# Mutating a minibinder against an SH3b domain-containing protein

The target was an SH3b domain-containing protein from Orenia metallireducens, possibly just one domain of it. The site lay mostly on strands, where hydrophobic and polar side chains mixed.

Target sequence: MLTLTAWAKQLFFIKVNQEKLRIEPNGRAIATLPKNTQVEIIGSTDKWIKVKVEGWISKESISNDLPDDKDEKIISPGFVYRAIKLRGNNGRINISGKLTNQTGKDYQLTTFIIRLYNNSGSPIGTSYIHINNFANNQTKPFNVTTAGYLSQVDDYSIEFEGGI

Starting minibinder, 77 residues: FNPGKKAILYAEKKDGSKVKLDLSAEKNSVHATLKVNGEIYHAELVRKNGELIFTADTDDPDLYSIAFRAIVRFVQQ

Folding the sequences together gives this model.
Amino acid sequence: MLTLTAWAKQLFFIKVNQEKLRIEPNGRAIATLPKNTQVEIIGSTDKWIKVKVEGWISKESISNDLPDDKDEKIISPGFVYRAIKLRGNNGRINISGKLTNQTGKDYQLTTFIIRLYNNSGSPIGTSYIHINNFANNQTKPFNVTTAGYLSQVDDYSIEFEGGI
Amino acid sequence: FNPGKKAILYAEKKDGSKVKLDLSAEKNSVHATLKVNGEIYHAELVRKNGELIFTADTDDPDLYSIAFRAIVRFVQQ
Repeated sequence: MLTLTAWAKQLFFIKVNQEKLRIEPNGRAIATLPKNTQVEIIGSTDKWIKVKVEGWISKESISNDLPDDKDEKIISPGFVYRAIKLRGNNGRINISGKLTNQTGKDYQLTTFIIRLYNNSGSPIGTSYIHINNFANNQTKPFNVTTAGYLSQVDDYSIEFEGGI
Repeated sequence: FNPGKKAILYAEKKDGSKVKLDLSAEKNSVHATLKVNGEIYHAELVRKNGELIFTADTDDPDLYSIAFRAIVRFVQQ
């Protein structure tokens, strides 16, 4: 009987007390990994490592249905945002995404406010999105920056300030 | 815009501070002077190259939003 030789999986462990797992390098935190959490390295950049973490979660916490459009958020009176990315660099946070105008109205200028929050729910940053000539059913990208450290950001909100 | 149009508006910051806004229009701009707690701030909306550009000389998000909303209301009346 022939035995199959398998390559051993290389194992690494988090050596700091709490390391943030991020959706992309220097990006939004999606989980916190305790010290000694086992990880598998599946990629790297100059300063970042892409990892997998294996474990068990409650069956009631998941679904195999198509996710709701949870990354697509509706802003009164009918704007929709999606594809939000946060990136940090030297005390600045860059925020990018896309906005769609579904209000039924064409605007010469629209302004949205982005607020960033820490894990205590306290505001730690504010930025403004200005979109000119925003026709109904049009989608436009935005890219704005505010002061702050991405490691402190737990959540964000986007609201419509007004339009002409 | 409607040149010569003027308005005085009053608003309140979240901390309770009273804000007085003096707004005026020119052909391609709207200017607002905001007075709050003895200090004066300026905001404007300018039409340039087919676009509207809003600016304000404050770092206070509350005052920034007050200025923007006041100008929007002024332009739309």

The binder presented a helix and the edge of a sheet to the target. All structures and effects on binding were computed from a model of the interface, and none was measured. A script chose the swaps, applying them to the baseline, the best design so far.

## 1. L45D

Binder Leu45, on strand 4, grazed target Leu109 and Ile164. L45D was predicted to weaken binding sharply. No reliable pose emerged, perhaps because a carboxylate is costly to bury beside two hydrocarbon side chains.

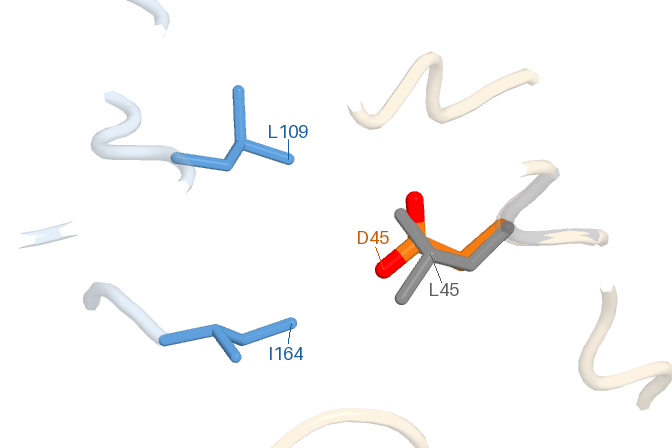
L45D near target Leu109 and Ile164, with the old side chain gray, the new one orange and target residues blue. Here and below, any dashes link polar atoms that lie close in one sampled model; the text counts only contacts that most of the models share.

## 2. L52S

Binder Leu52, on strand 5, rested against target Gln108, Leu109 and Ile164, and its backbone hydrogen-bonded to Asn132. The L52S change seemed to hurt modelled binding badly. The mutant could not be placed confidently, suggesting that this arrangement relied on leucine's bulk.

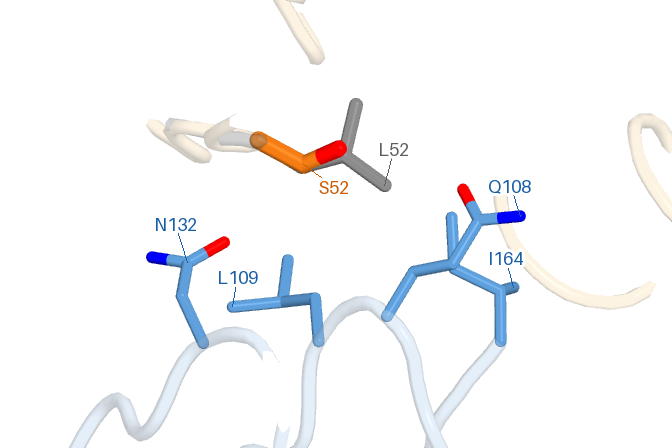
L52S with target Gln108, Leu109, Asn132 and Ile164.

## 3. E51L, L52S, F54P

Binder Glu51 leaned on target Asn132, Leu52 lay against Gln108, Leu109 and Ile164, and Phe54 brushed Leu109 and His130. The computed verdict was a loss. With the pose uncertain, the three swaps could not be disentangled.

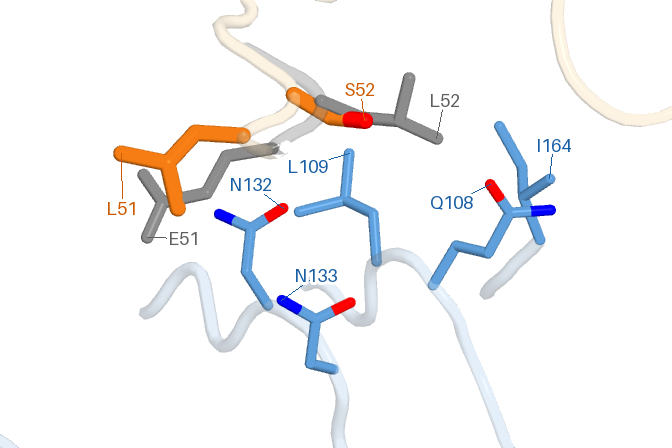
L52S and E51L near target Gln108, Leu109, Asn132, Asn133 and Ile164.

## 4. R73K

Binder Arg73, on the helix, had no stable target contact. R73K appeared about neutral in the prediction, and the baseline stayed. Lysine kept the charge and likewise found no partner.

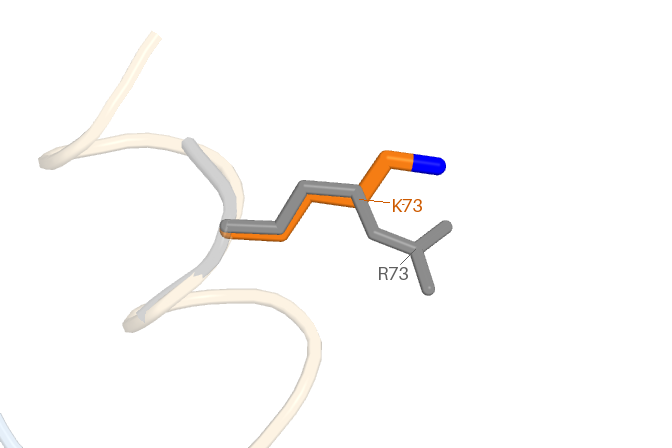
R73K, with no target residue close enough to draw.

## 5. F68M

Binder Phe68, on the helix, sat against target Thr111, Glu161 and Gly162. Swapped into the baseline, methionine severely impaired predicted binding. No dependable pose remained, so the flat ring may have been bracing this particular orientation.

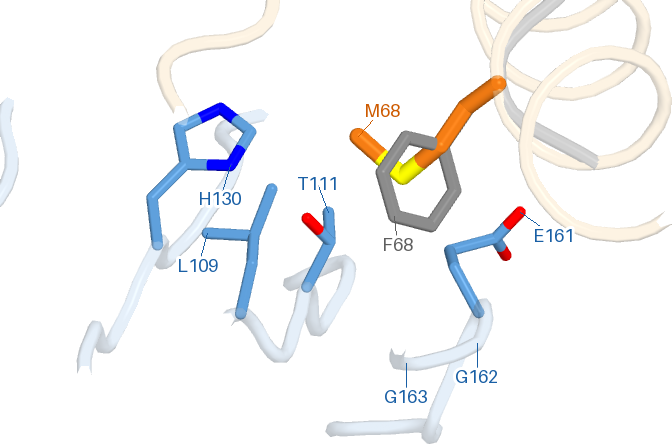
F68M among target Leu109, Thr111, His130, Glu161 and Gly162.

## 6. F54P

Binder Phe54, on strand 5, lightly touched target Leu109 and His130. Modelling F54P suggested poorer binding, with no trustworthy placement. Proline lacks a backbone NH and may have disturbed the strand in this setting.

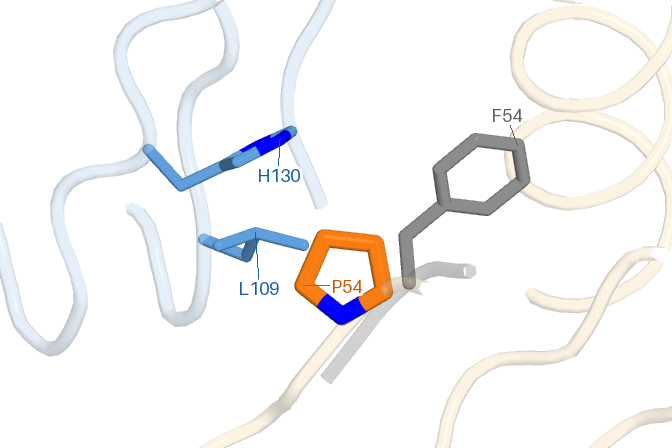
F54P beside target Leu109 and His130.

## 7. L52S, F54P, T55K

Binder Leu52 contacted target Gln108, Leu109, Asn132 and Ile164, Phe54 skimmed Leu109 and His130, and Thr55 had no steady partner. Together the swaps strengthened predicted binding, and the mutant became the baseline.

The pose shifted. Ser52 lay against target Gln108 and hydrogen-bonded to it, while its backbone bonded to both Asn132 and Asn133. Pro54 rested on Asn132, and Lys55 made no lasting contact. Elsewhere, binder Leu45 settled onto Leu109, Ser65 onto Tyr128, and Lys14 left the like-charged Arg115 to bond with the Thr126 backbone. Binder Glu51 and Pro61 lost their packing on Asn132 and Thr126, respectively.

L52S and F54P had each lost alone, so the gain probably came from the combination and its new pose. Serine's small polar side chain plausibly suited these amide neighbours.

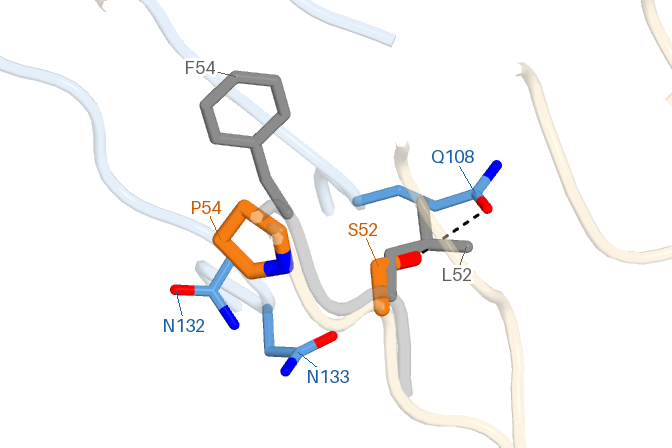
L52S and F54P with target Gln108, Asn132 and Asn133.

## 8. F68M

In the shifted pose, binder Phe68 lay on target Leu109. The F68M change now seemed to help computed binding and was carried forward. Met68 reached both Leu109 and His130, although binder Arg69 lost its salt bridge to Glu161. A flexible side chain probably fitted the new surroundings better than a rigid ring. The same swap had failed in mutant 5, where its neighbours were different.

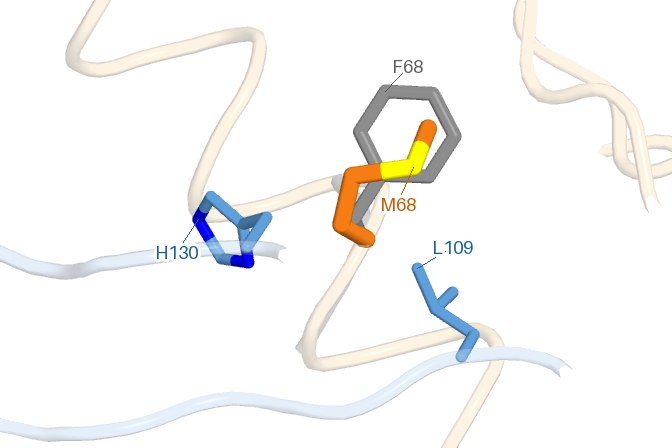
F68M with target Leu109 and His130.

## 9. G50I, R69T

Binder Gly50, in a loop, made no consistent contact, while helix residue Arg69 stretched over target Thr111, Tyr128 and Glu161. The predicted verdict was a heavy loss, and the pose became unreliable. Threonine may have been too short to cover that surface, or isoleucine may have strained the loop.

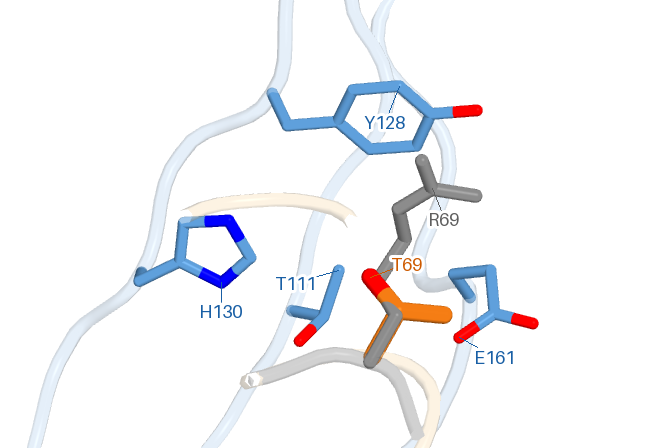
R69T near target Thr111, Tyr128, His130 and Glu161.

## 10. E44S, Q76N

Binder Glu44, on strand 4, had no steady contact, and Gln76, at the helix end, hydrogen-bonded to the backbone of target Gly163. The pair appeared to boost modelled binding and joined the baseline. Asn76 kept that bond, Ser44 remained unengaged, and binder Leu45 gained packing on Ile164. The shorter amide might have drawn the binder closer, but neither swap was tested alone.

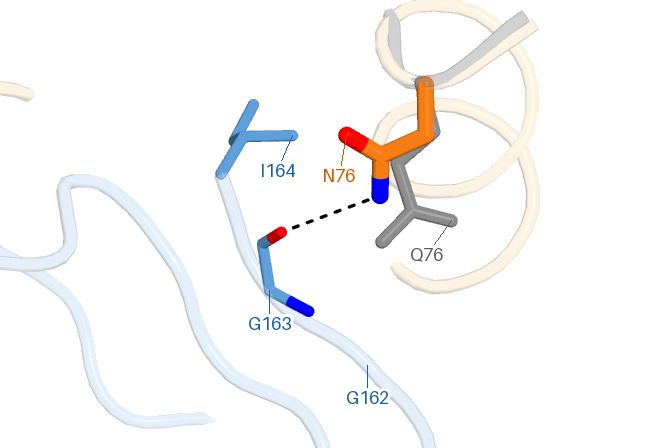
Q76N with target Gly162, Gly163 and Ile164.

## 11. F1Q, M68A

Binder Phe1 just reached target Gln108 and Ile164, and Met68 covered Leu109 and His130. Swapped into the baseline, the pair greatly impaired expected binding. Gln1 only brushed Gln108, Ala68 kept His130 but lost Leu109, and binder Arg47 no longer hydrogen-bonded to Gln108. Reduced hydrophobic cover was a likely cause, with either swap possibly contributing.

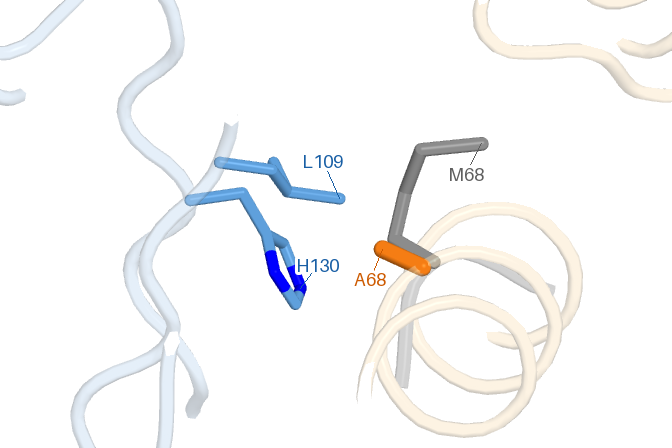
M68A beside target Leu109 and His130.

## 12. K14R, R47K, R69D

Binder Lys14 hydrogen-bonded to the target's Thr126 backbone, and Arg47 to Gln108. Arg69 lay across Thr111, Tyr128 and Glu161, also bonding to Tyr128. Modelling suggested much poorer binding. Arg14 kept its bond and added one to Thr146, but Lys47 hardly reached Gln108, and Asp69 put a negative charge near Glu161. Repulsion and the lost arginine contacts probably outweighed the added bond.

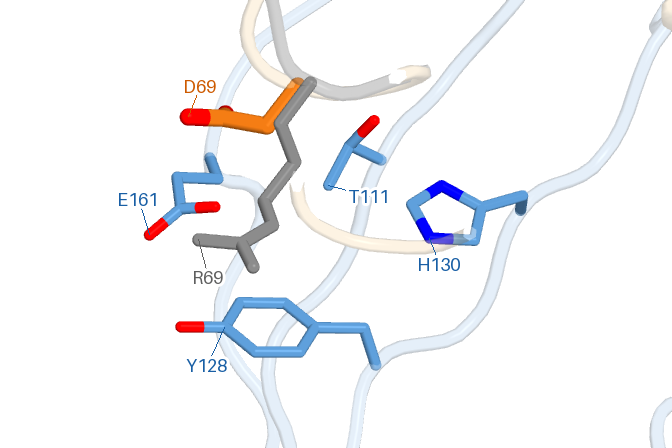
R69D with target Thr111, Tyr128, His130 and Glu161.

## 13. I8T

Binder Ile8, on strand 1, had no regular contact with the target. I8T left predicted binding essentially unchanged and was not kept. Thr8 also stayed out of the interface.

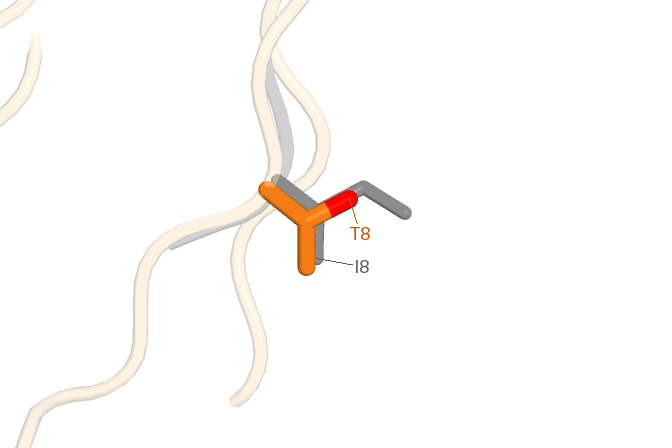
I8T, with no target residue within drawing range.

## 14. L45P, S65T, M68Y

Binder Leu45 rested on target Leu109 and Ile164, Ser65 lay against Tyr128 and hydrogen-bonded to His130, and Met68 touched Leu109 and His130. The change seemed to hurt computed binding severely, leaving no credible pose. Proline could have distorted strand 4, or the larger threonine and tyrosine could have crowded His130.

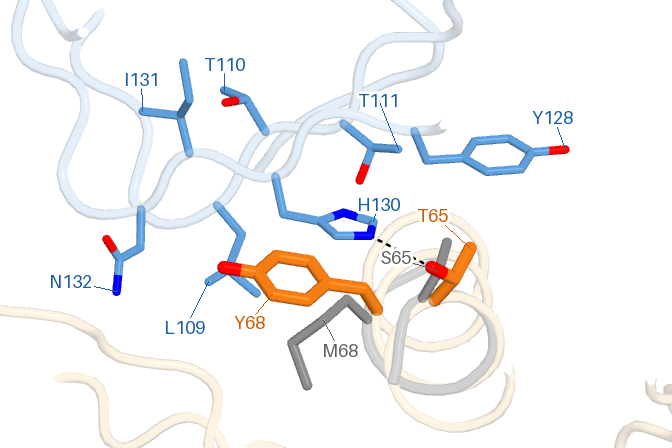
M68Y and S65T near target Leu109, Thr111, Tyr128 and His130.

## 15. P54D

Binder Pro54 sat against target Asn132. The modelled verdict on P54D was a loss, even though Asp54 hydrogen-bonded to Asn132. That bond perhaps failed to repay the cost of desolvating a charge and giving up proline's packing.

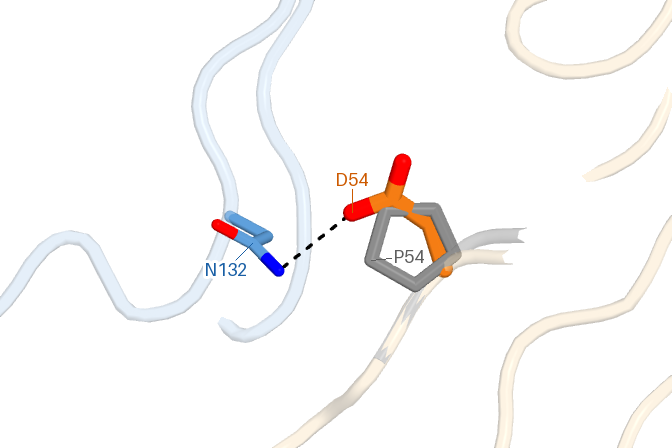
P54D beside target Asn132.

## 16. I71D, N76R

On the binder's helix, Ile71 grazed target Ile164 and Asn76 hydrogen-bonded to the Gly163 backbone. The swaps appeared to compromise predicted binding severely, and no clear pose emerged. Aspartate may have been ill suited to a hydrophobic neighbour, or arginine too long for the backbone bond.

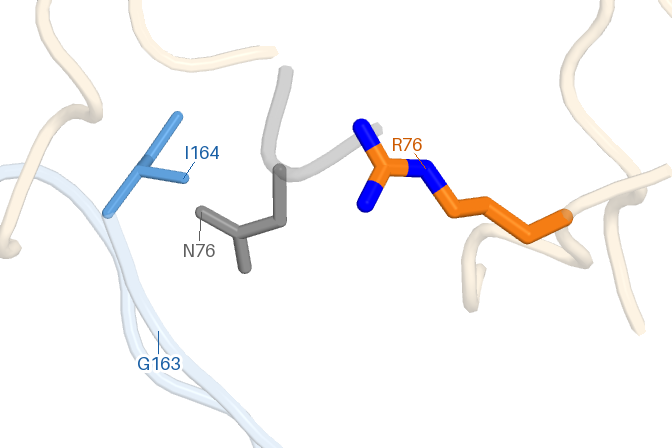
N76R near target Gly163 and Ile164.

## 17. E39K

Binder Glu39, on strand 4, had no persistent target contact. Swapped into the baseline, E39K did not appreciably alter expected binding and was set aside. Lys39 was equally unengaged, which probably explained why reversing the charge mattered so little.

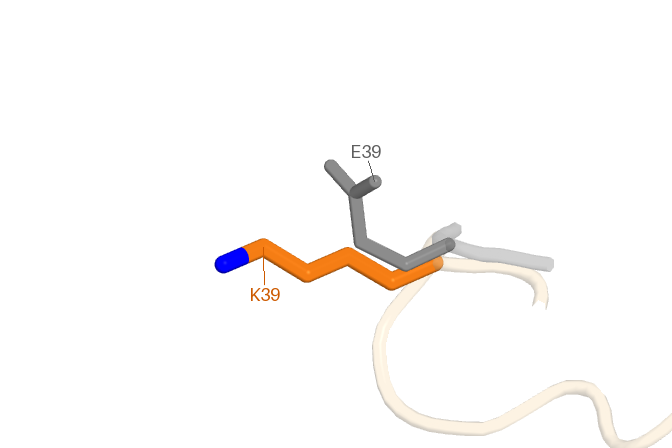
E39K, with no target residue near enough to show.

## What the target wanted

The best design was mutant 10, carrying E44S, L52S, F54P, T55K, F68M and Q76N. Its predicted binding was far better than the start's, and its modelled interface was confident.

Final sequence: FNPGKKAILYAEKKDGSKVKLDLSAEKNSVHATLKVNGEIYHASLVRKNGESIPKADTDDPDLYSIAMRAIVRFVNQ

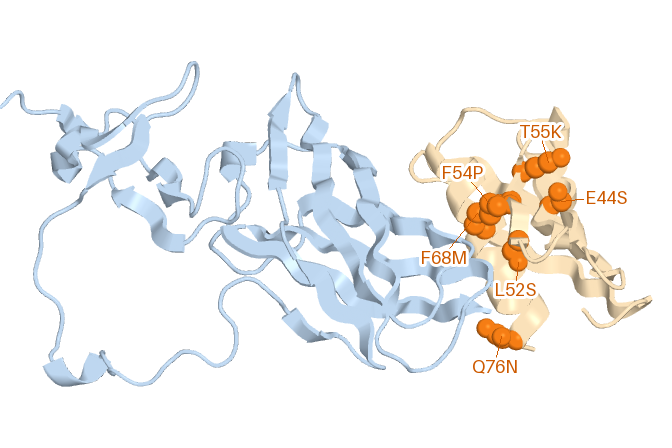
The final complex, with the target pale blue, the binder pale orange and side chains that differ from the start as orange spheres.

The predictions favored hydrophobic cover over target Leu109 and Ile164, supplied by binder Leu45, Met68, Val72 and Val75. In the final pose, flexible methionine suited position 68, between Leu109 and His130, with binder Tyr64 and Ser65 also meeting His130.

Around that patch, the favored design placed polar side chains. Binder Ser52 and Arg47 bonded to target Gln108, Asn76 to the Gly163 backbone and Lys14 to the Thr126 backbone. The long, positive Arg69 spanned Thr111, Tyr128 and Glu161. Ser52 and Pro54 engaged the Asn132 region, but paid off only in a combination that shifted the pose.

The predictions disfavored aspartate at binder positions 45 and 54. They also went against shortening 68 or 69 and placing an acid at 69 or 71, though those swaps all came with others. Single swaps at positions 8, 39 and 73, which had no steady target contact, made little predicted difference.